A glycine in a β-strand, flanked by hydrophobic side chains, left a shallow hollow in the surface of the target, a GGDEF domain-containing protein from Klebsiella. A 73-residue minibinder was edited against this site. All structures and binding outcomes described here came from computation, not measurement.

Target sequence: MMMIDIDNFKMINDTWGHPMGDRVILAVADLIKKNVRSEDIVARLGGEEFGVIMTNINPTDAEKFAERIRRTIESRTQNGNSYNIPKTITLSIGLLNIRNTHSTLSQVNHLVDKALYDAKRKGKNCVVAKTLNEMRQ

Starting binder: MERFLRRFSPKAQKIVDDFQKLLERSDPDRIFDLFLRFMDDVYNNPDFTQEERRLVIKAFMIVFAQNQLERRQ

Structure prediction before any mutation:
């Protein structure tokens, strides 16, 4: 499960206005959908926040997918981009690998939020991955 | 009751609980369609606040992910 935030989205709205912010949201949504499998679930939770569910995927491949999404948004919004976005857009991504069925909604929610929070604290434009119920620490 | 769900209104708690129960008893072929129907209901429901909608959608995604993992095992 991934939680995705558009970095510095308030500043984008403040600098270029809400119509530009809406264009950024649409571009990000489009690029995420093009970079997931047909069985993957993409949802906008609100504002600048997206969620992605990937099933039948190991933690290593899930991290590769998250990193690909992050790189794609950054590279596709660089100078001269086809979306007419005046600033390179980056994402902070929290990835939670869910490996058991005994975890509560609260536990899953907390850990995926923590992963996203940690990505923002590390300087944004990154993926932080956690695994629920690892046997080793 | 989940500590996370106690932050929700009674109507929000009910819709998440109903979704979880329906997923548990539904055929694998119907689960994705049920998810999309519940998502549409929440997106289009004027009675949810923006924050309530966000939290309910997040809960649906978690419940769906856990259900898919459980069925794979």
């Amino acid at each position: 499960m991934m939680m995705i935030d558009i970095d510095n989205f308030k500043m984008i709205n403040d600098t270029w206005g809400h119509p530009m912010g809406d264009r950024v949201i649409l571009a990000v949504a489009d690029l995420i959908k093009k970079n997931v499998r047909s069985e993957d679930i993409v949802a906008r939770l609100g504002g600048e926040e997206f969620g992605v569910i990937m099933t039948n995927i190991n933690p290593t491949d899930a991290e590769k997918f998250a990193e690909r999404i992050r790189r794609t948004i950054e590279s596709r919004t660089q100078n001269g981009n086809s979306y007419n976005i005046p600033k390179t857009i980056t994402l902070s991504i929290g990835l939670l690998n869910i490996r058991n069925t005994h975890s509560t909604l609260s536990q899953v929610n907390h850990l995926v939020d923590k992963a996203l929070y940690d990505a923002k604290r590390k300087g944004k434009n990154c993926v932080v991955a956690k695994t629920l119920n690892e046997m080793r620490q | 009751m989940e500590r996370f769900l106690r932050r929700f209104s009674p109507k929000a708690q009910k819709i998440v609980d109903d979704f979880q129960k329906l997923l548990e008893r539904s055929d694998p072929d119907r689960i994705f369609d049920l998810f999309l129907r519940f998502m549409d209901d929440v997106y289009n429901n004027p009675d949810f606040t923006q924050e309530e909608r966000r939290l309910v959608i997040k809960a649906f995604m978690i419940v769906f992910a856990q259900n898919q993992l459980e069925r794979r095992q």

The binder laid helix 3 across the target's strands, around A43, G51 and I53, and alongside the target helix bearing L105, V108 and N109. Its N-terminal loop reached the start of that helix. Each variant was made from, and compared with, the parent sequence, meaning the best design up to that point.

The first edit was F4W, in the binder's N-terminal loop, where phenylalanine rested on target S106 and N109. Given F4W, the variant was expected to equal the parent sequence in binding. Tryptophan kept only N109, and binder E2 and L5 lost some hold on target T104 and L105, perhaps offsetting any benefit of the larger ring.

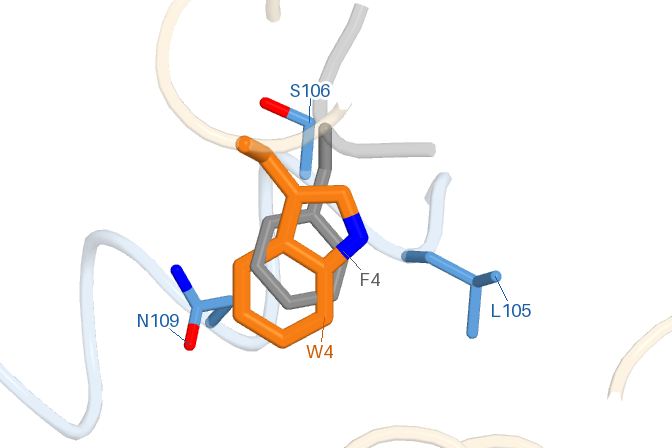
F4W beside target L105, S106 and N109, with the old side chain gray, the new one orange and target residues blue. Dashes in these pictures mark polar contacts in a single prediction; some don't hold up in repeat predictions, and the text doesn't count them.

F32V shrank a helix 2 side chain that lay against target I41. The bottom line was that predicted binding was unaffected. Valine still reached I41, so a ring seemed unnecessary there.

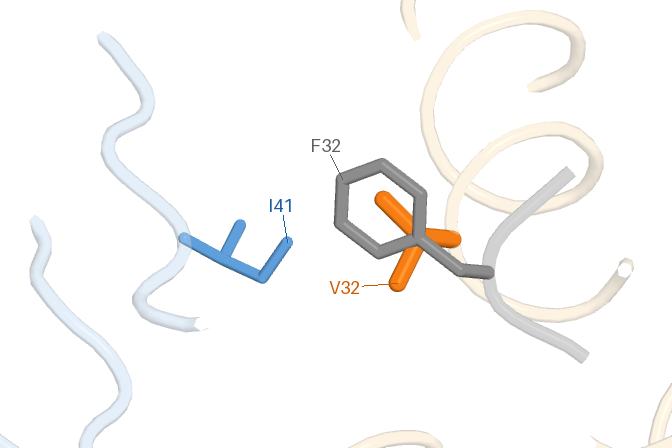
F32V beside target I41.

R72K changed a residue at the end of helix 3 that leaned on target N56. Modelled binding strength for this variant seemed level with the parent sequence. Lysine hydrogen-bonded to N56, apparently a fair exchange between long, positive side chains.

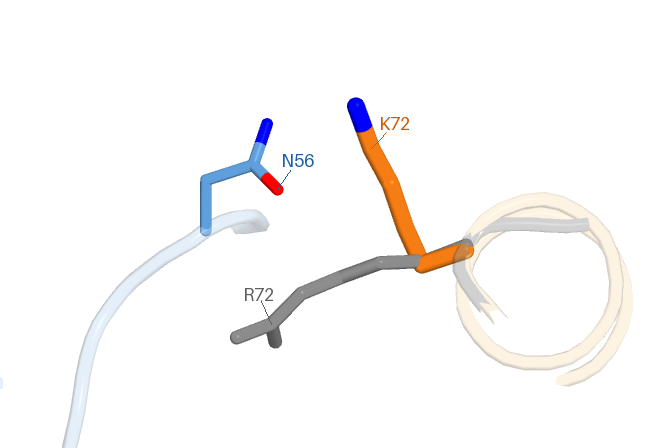
R72K beside target N56.

E2Q removed the charge from a binder loop glutamate that touched target T104 and L105 and hydrogen-bonded to the backbone of L105 and S106. Once it was made, the binder was predicted to grip about as tightly as before. Glutamine only grazed S106, while binder F4 gained target L105. Either that compensated or the glutamate's bonds had been worth little.

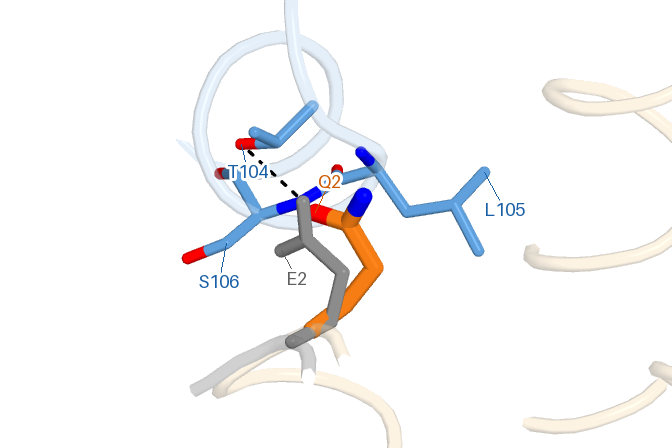
E2Q beside target T104, L105 and S106.

The binder was next altered by M61S, in helix 3, where methionine covered target A43, G51, V52 and I53. Its computed grip was thereby greatly loosened. The variant could not be placed on the target with confidence, probably because a small, polar serine left the hydrophobic hollow empty.

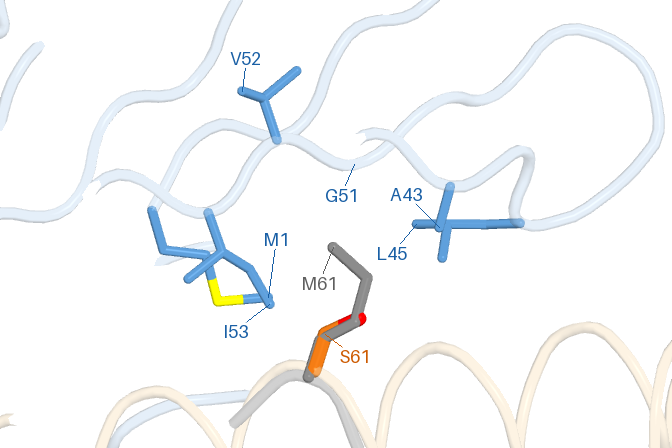
M61S among target A43, G51, V52 and I53.

F32L+Q66L replaced the helix 2 ring on target I41 and a helix 3 glutamine hydrogen-bonded to the backbone of target S103. Introducing the pair gave an improvement in predicted binding, and this variant became the parent sequence. L32 hardly reached I41, whereas L66 settled against S103 and V108. Burying leucine beside V108 plausibly outweighed the lost hydrogen bond and the contacts lost by binder V63, L69 and E70, although neither edit was tried alone.

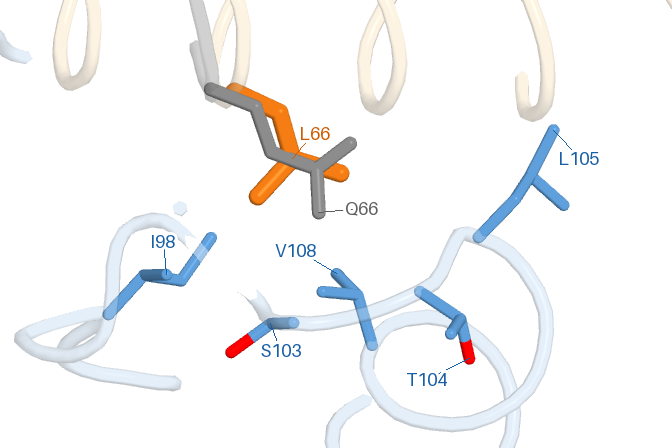
Q66L beside target S103, L105 and V108.

L69M+E70Q came late in helix 3, where leucine lay on target I98 and T101 and glutamate just brushed T101. Given these edits, the variant was expected to match the parent sequence in binding. Methionine kept those contacts and added R99, and glutamine stayed as marginal as glutamate. This edge of the interface seemed tolerant of conservative changes.

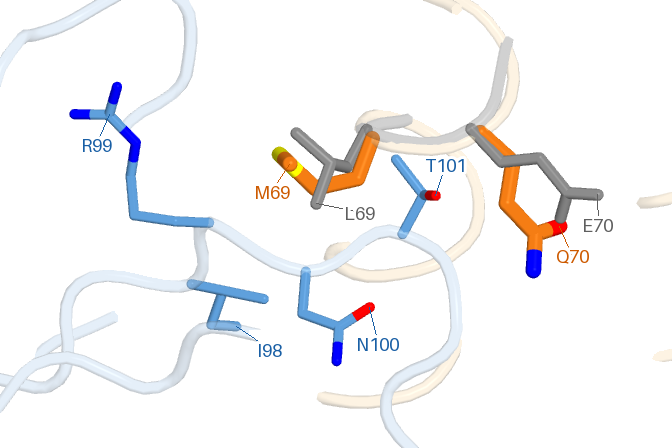
L69M+E70Q beside target I98, R99 and T101.

F4W was then made in the F32L+Q66L background, where F4 touched target L105 and N109 and its backbone hydrogen-bonded to S106. The bottom line was no real change in computed binding. Tryptophan kept L105 and N109 but lost the hydrogen bond. Binder L69 and Q73 gained contacts along the target's R99 to T101 loop, with no evident net benefit.

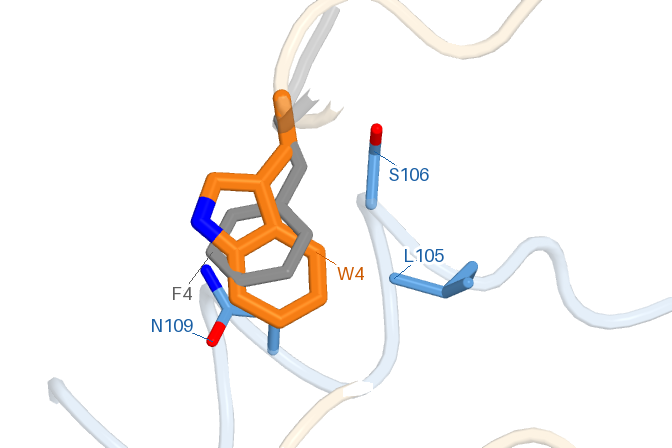
F4W beside target L105, S106 and N109.

M61F+L66E changed both the methionine over target A43, G51, V52 and I53 and the leucine on target S103 and V108. Predicted binding strength was far lower than for the parent sequence, and no reliable bound arrangement emerged. A rigid ring in the hollow and a charge beside V108 could each have hurt, but this variant did not separate them.

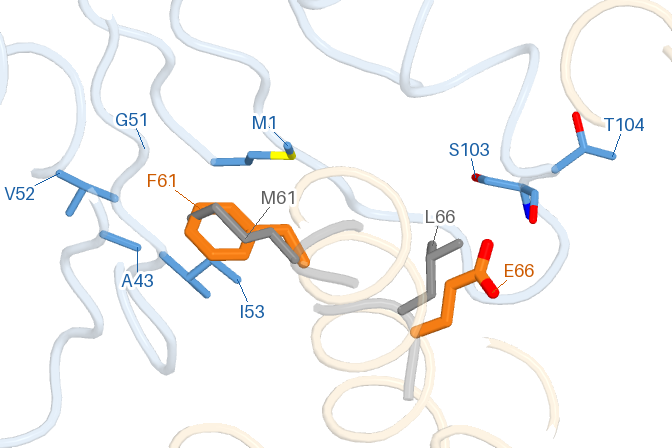
M61F+L66E with target A43, G51, V52, I53 and S103.

V16L enlarged a helix 1 residue that only skimmed target L105. Once it was made, the binder was expected to hold the target more loosely than the parent sequence did. Leucine made no consistent contact with the target. The contacts did not explain the decline, though the extra bulk may have disturbed the binder's own packing.

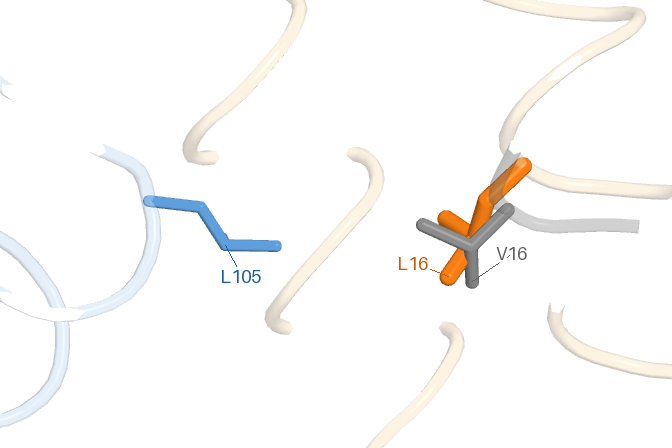
V16L near target L105.

The binder was then altered by E2D, shortening the loop glutamate that touched target L105 and hydrogen-bonded to both the backbone and side chain of S106. Its modelled grip was thereby tightened, and the edit joined the parent sequence. Aspartate kept those interactions, added a hydrogen bond to the L105 backbone and nestled against S106, while binder V63 regained target L105. The first turn of a helix exposes backbone NH groups, and a short carboxylate probably capped them better than the more flexible glutamate or neutral glutamine.

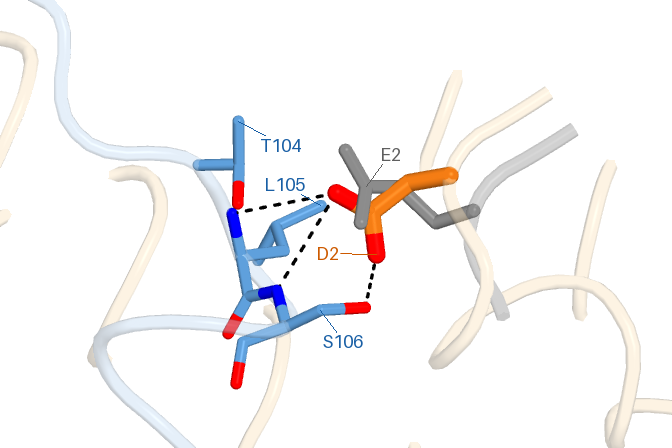
E2D beside target T104, L105 and S106.

M61F was made on its own, replacing the methionine on target A43, G51, V52 and I53. Introducing it gave a steep decline in predicted binding. Phenylalanine kept those contacts and also reached target M1 and I41, but binder R54 and K58 came away from target L45, and binder F4 lost its backbone bond to S106. The ring probably fitted the shallow hollow only by displacing neighbouring parts of the binder.

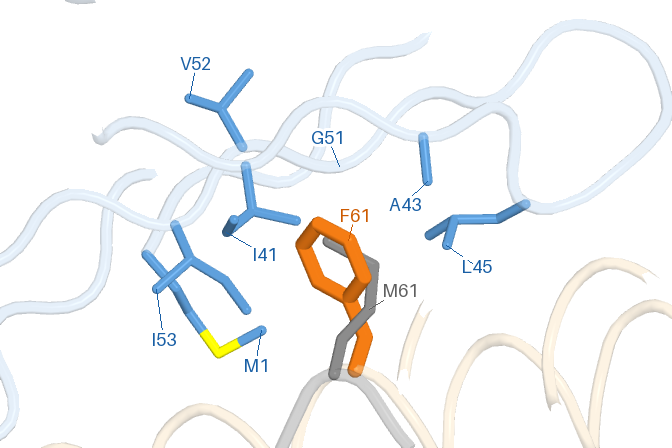
M61F among target M1, I41, A43, L45, G51 and I53.

I62L changed the branching of a helix 3 residue set among target M1, L105, V108 and N109. Given this edit, the variant was expected to fall short of the parent sequence in binding. Leucine lost L105, and although binder L66 picked that contact up, isoleucine's shape apparently suited the spot better.

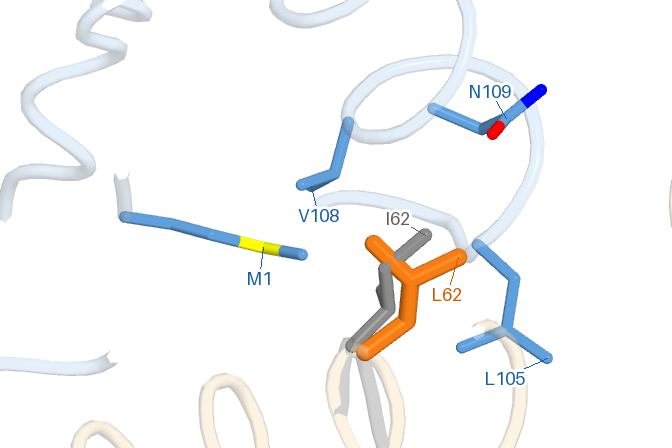
I62L among target M1, L105, V108 and N109.

M61N+L66F replaced the methionine over the target's G51 hollow and the leucine on target S103 and V108. The bottom line was much poorer predicted binding. Asparagine retained only I53, and binder K58 and A65 lost target L45 and I53, respectively. F66 spread onto target I98, T104 and L105 as well. By analogy with M61S, the short polar residue was the likelier cause, but L66F was not assessed alone.

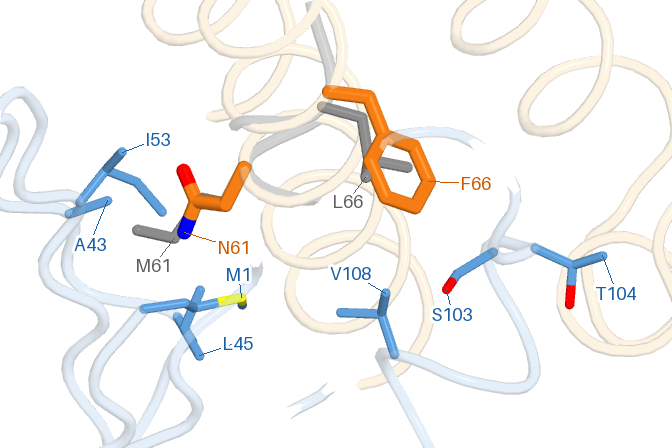
M61N+L66F with target A43, I53, S103, T104 and V108.

F4W was made with E2D now present. Here F4 touched target L105, S106 and N109, and its backbone hydrogen-bonded to S106. Computed binding strength seemed higher than for the parent sequence, and the edit was carried forward. Tryptophan covered the same residues without the backbone bond, and binder D2 lost its bond to the S106 side chain, so the contacts did not account for the gain. Since F4W had made no difference alongside E2, aspartate may have positioned the loop to make better use of the broader ring.

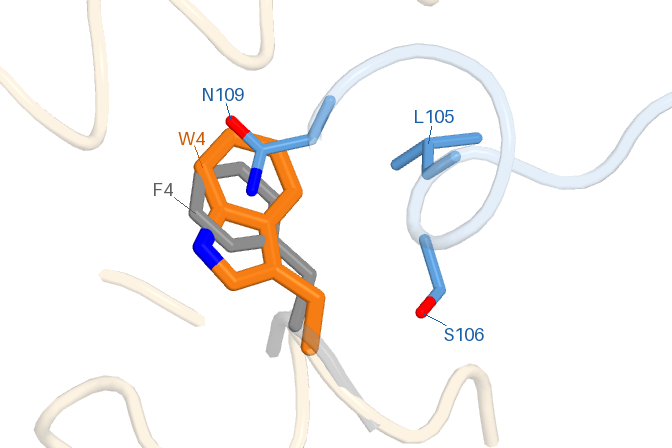
F4W beside target L105, S106 and N109.

M61F was made in the W4 background, where methionine still lay on target A43, G51, V52 and I53. Once it was in place, the binder was predicted to grip more loosely than the parent sequence. The ring added target M1 and L45, but binder K58 again lost L45. As before, a wider reach apparently did not make up for a poorer fit.

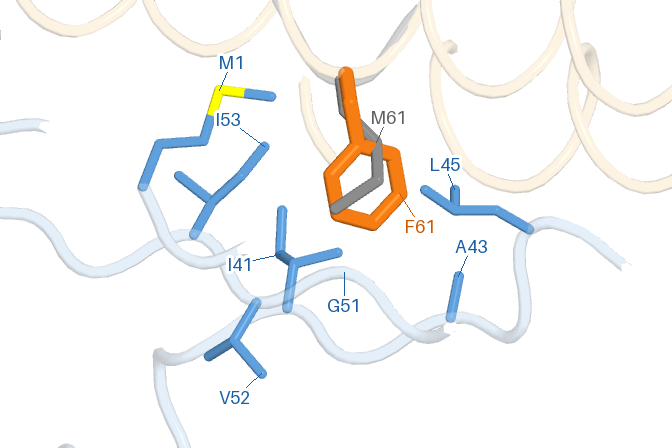
M61F among target M1, A43, L45, G51 and I53.

The binder was altered by R54Y, in helix 3, where arginine lay on target L45 and formed a salt bridge with target E49. Its modelled grip was left much as it was. Tyrosine rested on both residues and hydrogen-bonded to E49, which seemed to substitute for the charge pairing.

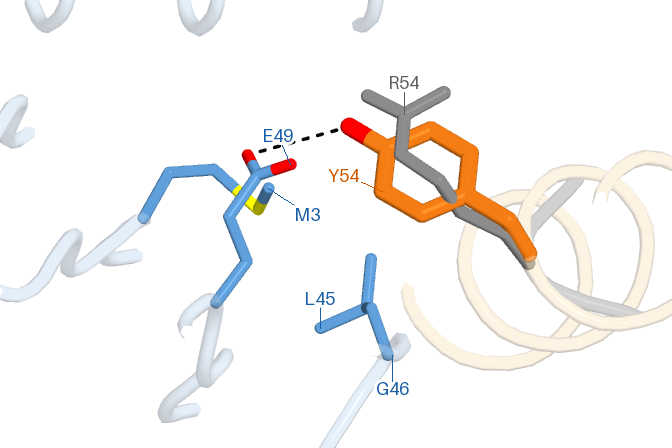
R54Y beside target L45 and E49.

The best design carried E2D+F4W+F32L+Q66L. It was predicted to bind far better than the starting binder, and its interface was modelled with confidence.

Best design: MDRWLRRFSPKAQKIVDDFQKLLERSDPDRILDLFLRFMDDVYNNPDFTQEERRLVIKAFMIVFALNQLERRQ

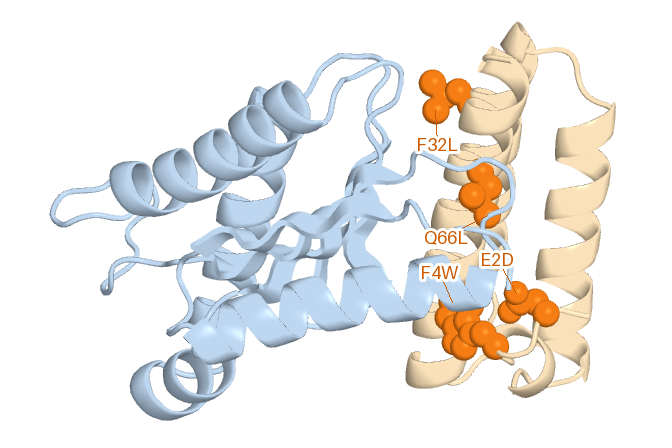
The whole final complex, with the target pale blue, the binder pale orange and the side chains that differ from the start as orange spheres.

The predictions favored, above all, a flexible hydrophobic side chain at binder position 61, over target A43, G51, V52 and I53. Methionine suited it, whereas every variant with a short polar residue or phenylalanine there fared worse. Against the target's L105 to N109 helix, they favored isoleucine over leucine at binder position 62, and leucine at 66, though that arrived together with F32L. At the start of that helix they favored a capping aspartate at binder position 2 and, once it was present, tryptophan at 4.

Binder K58, paired with target N109 and D113, Y43 on the target R44 backbone, and F35, I57, F64 and A65 on the target's strands completed the core of the modelled interface but were never edited. Binder positions 32, 54, 69, 70 and 72 accepted the substitutions tried, with arginine or tyrosine equally suitable opposite target E49. The predictions argued against enlarging binder V16 to leucine, and against adding bulk over the hollow merely to touch more of the target.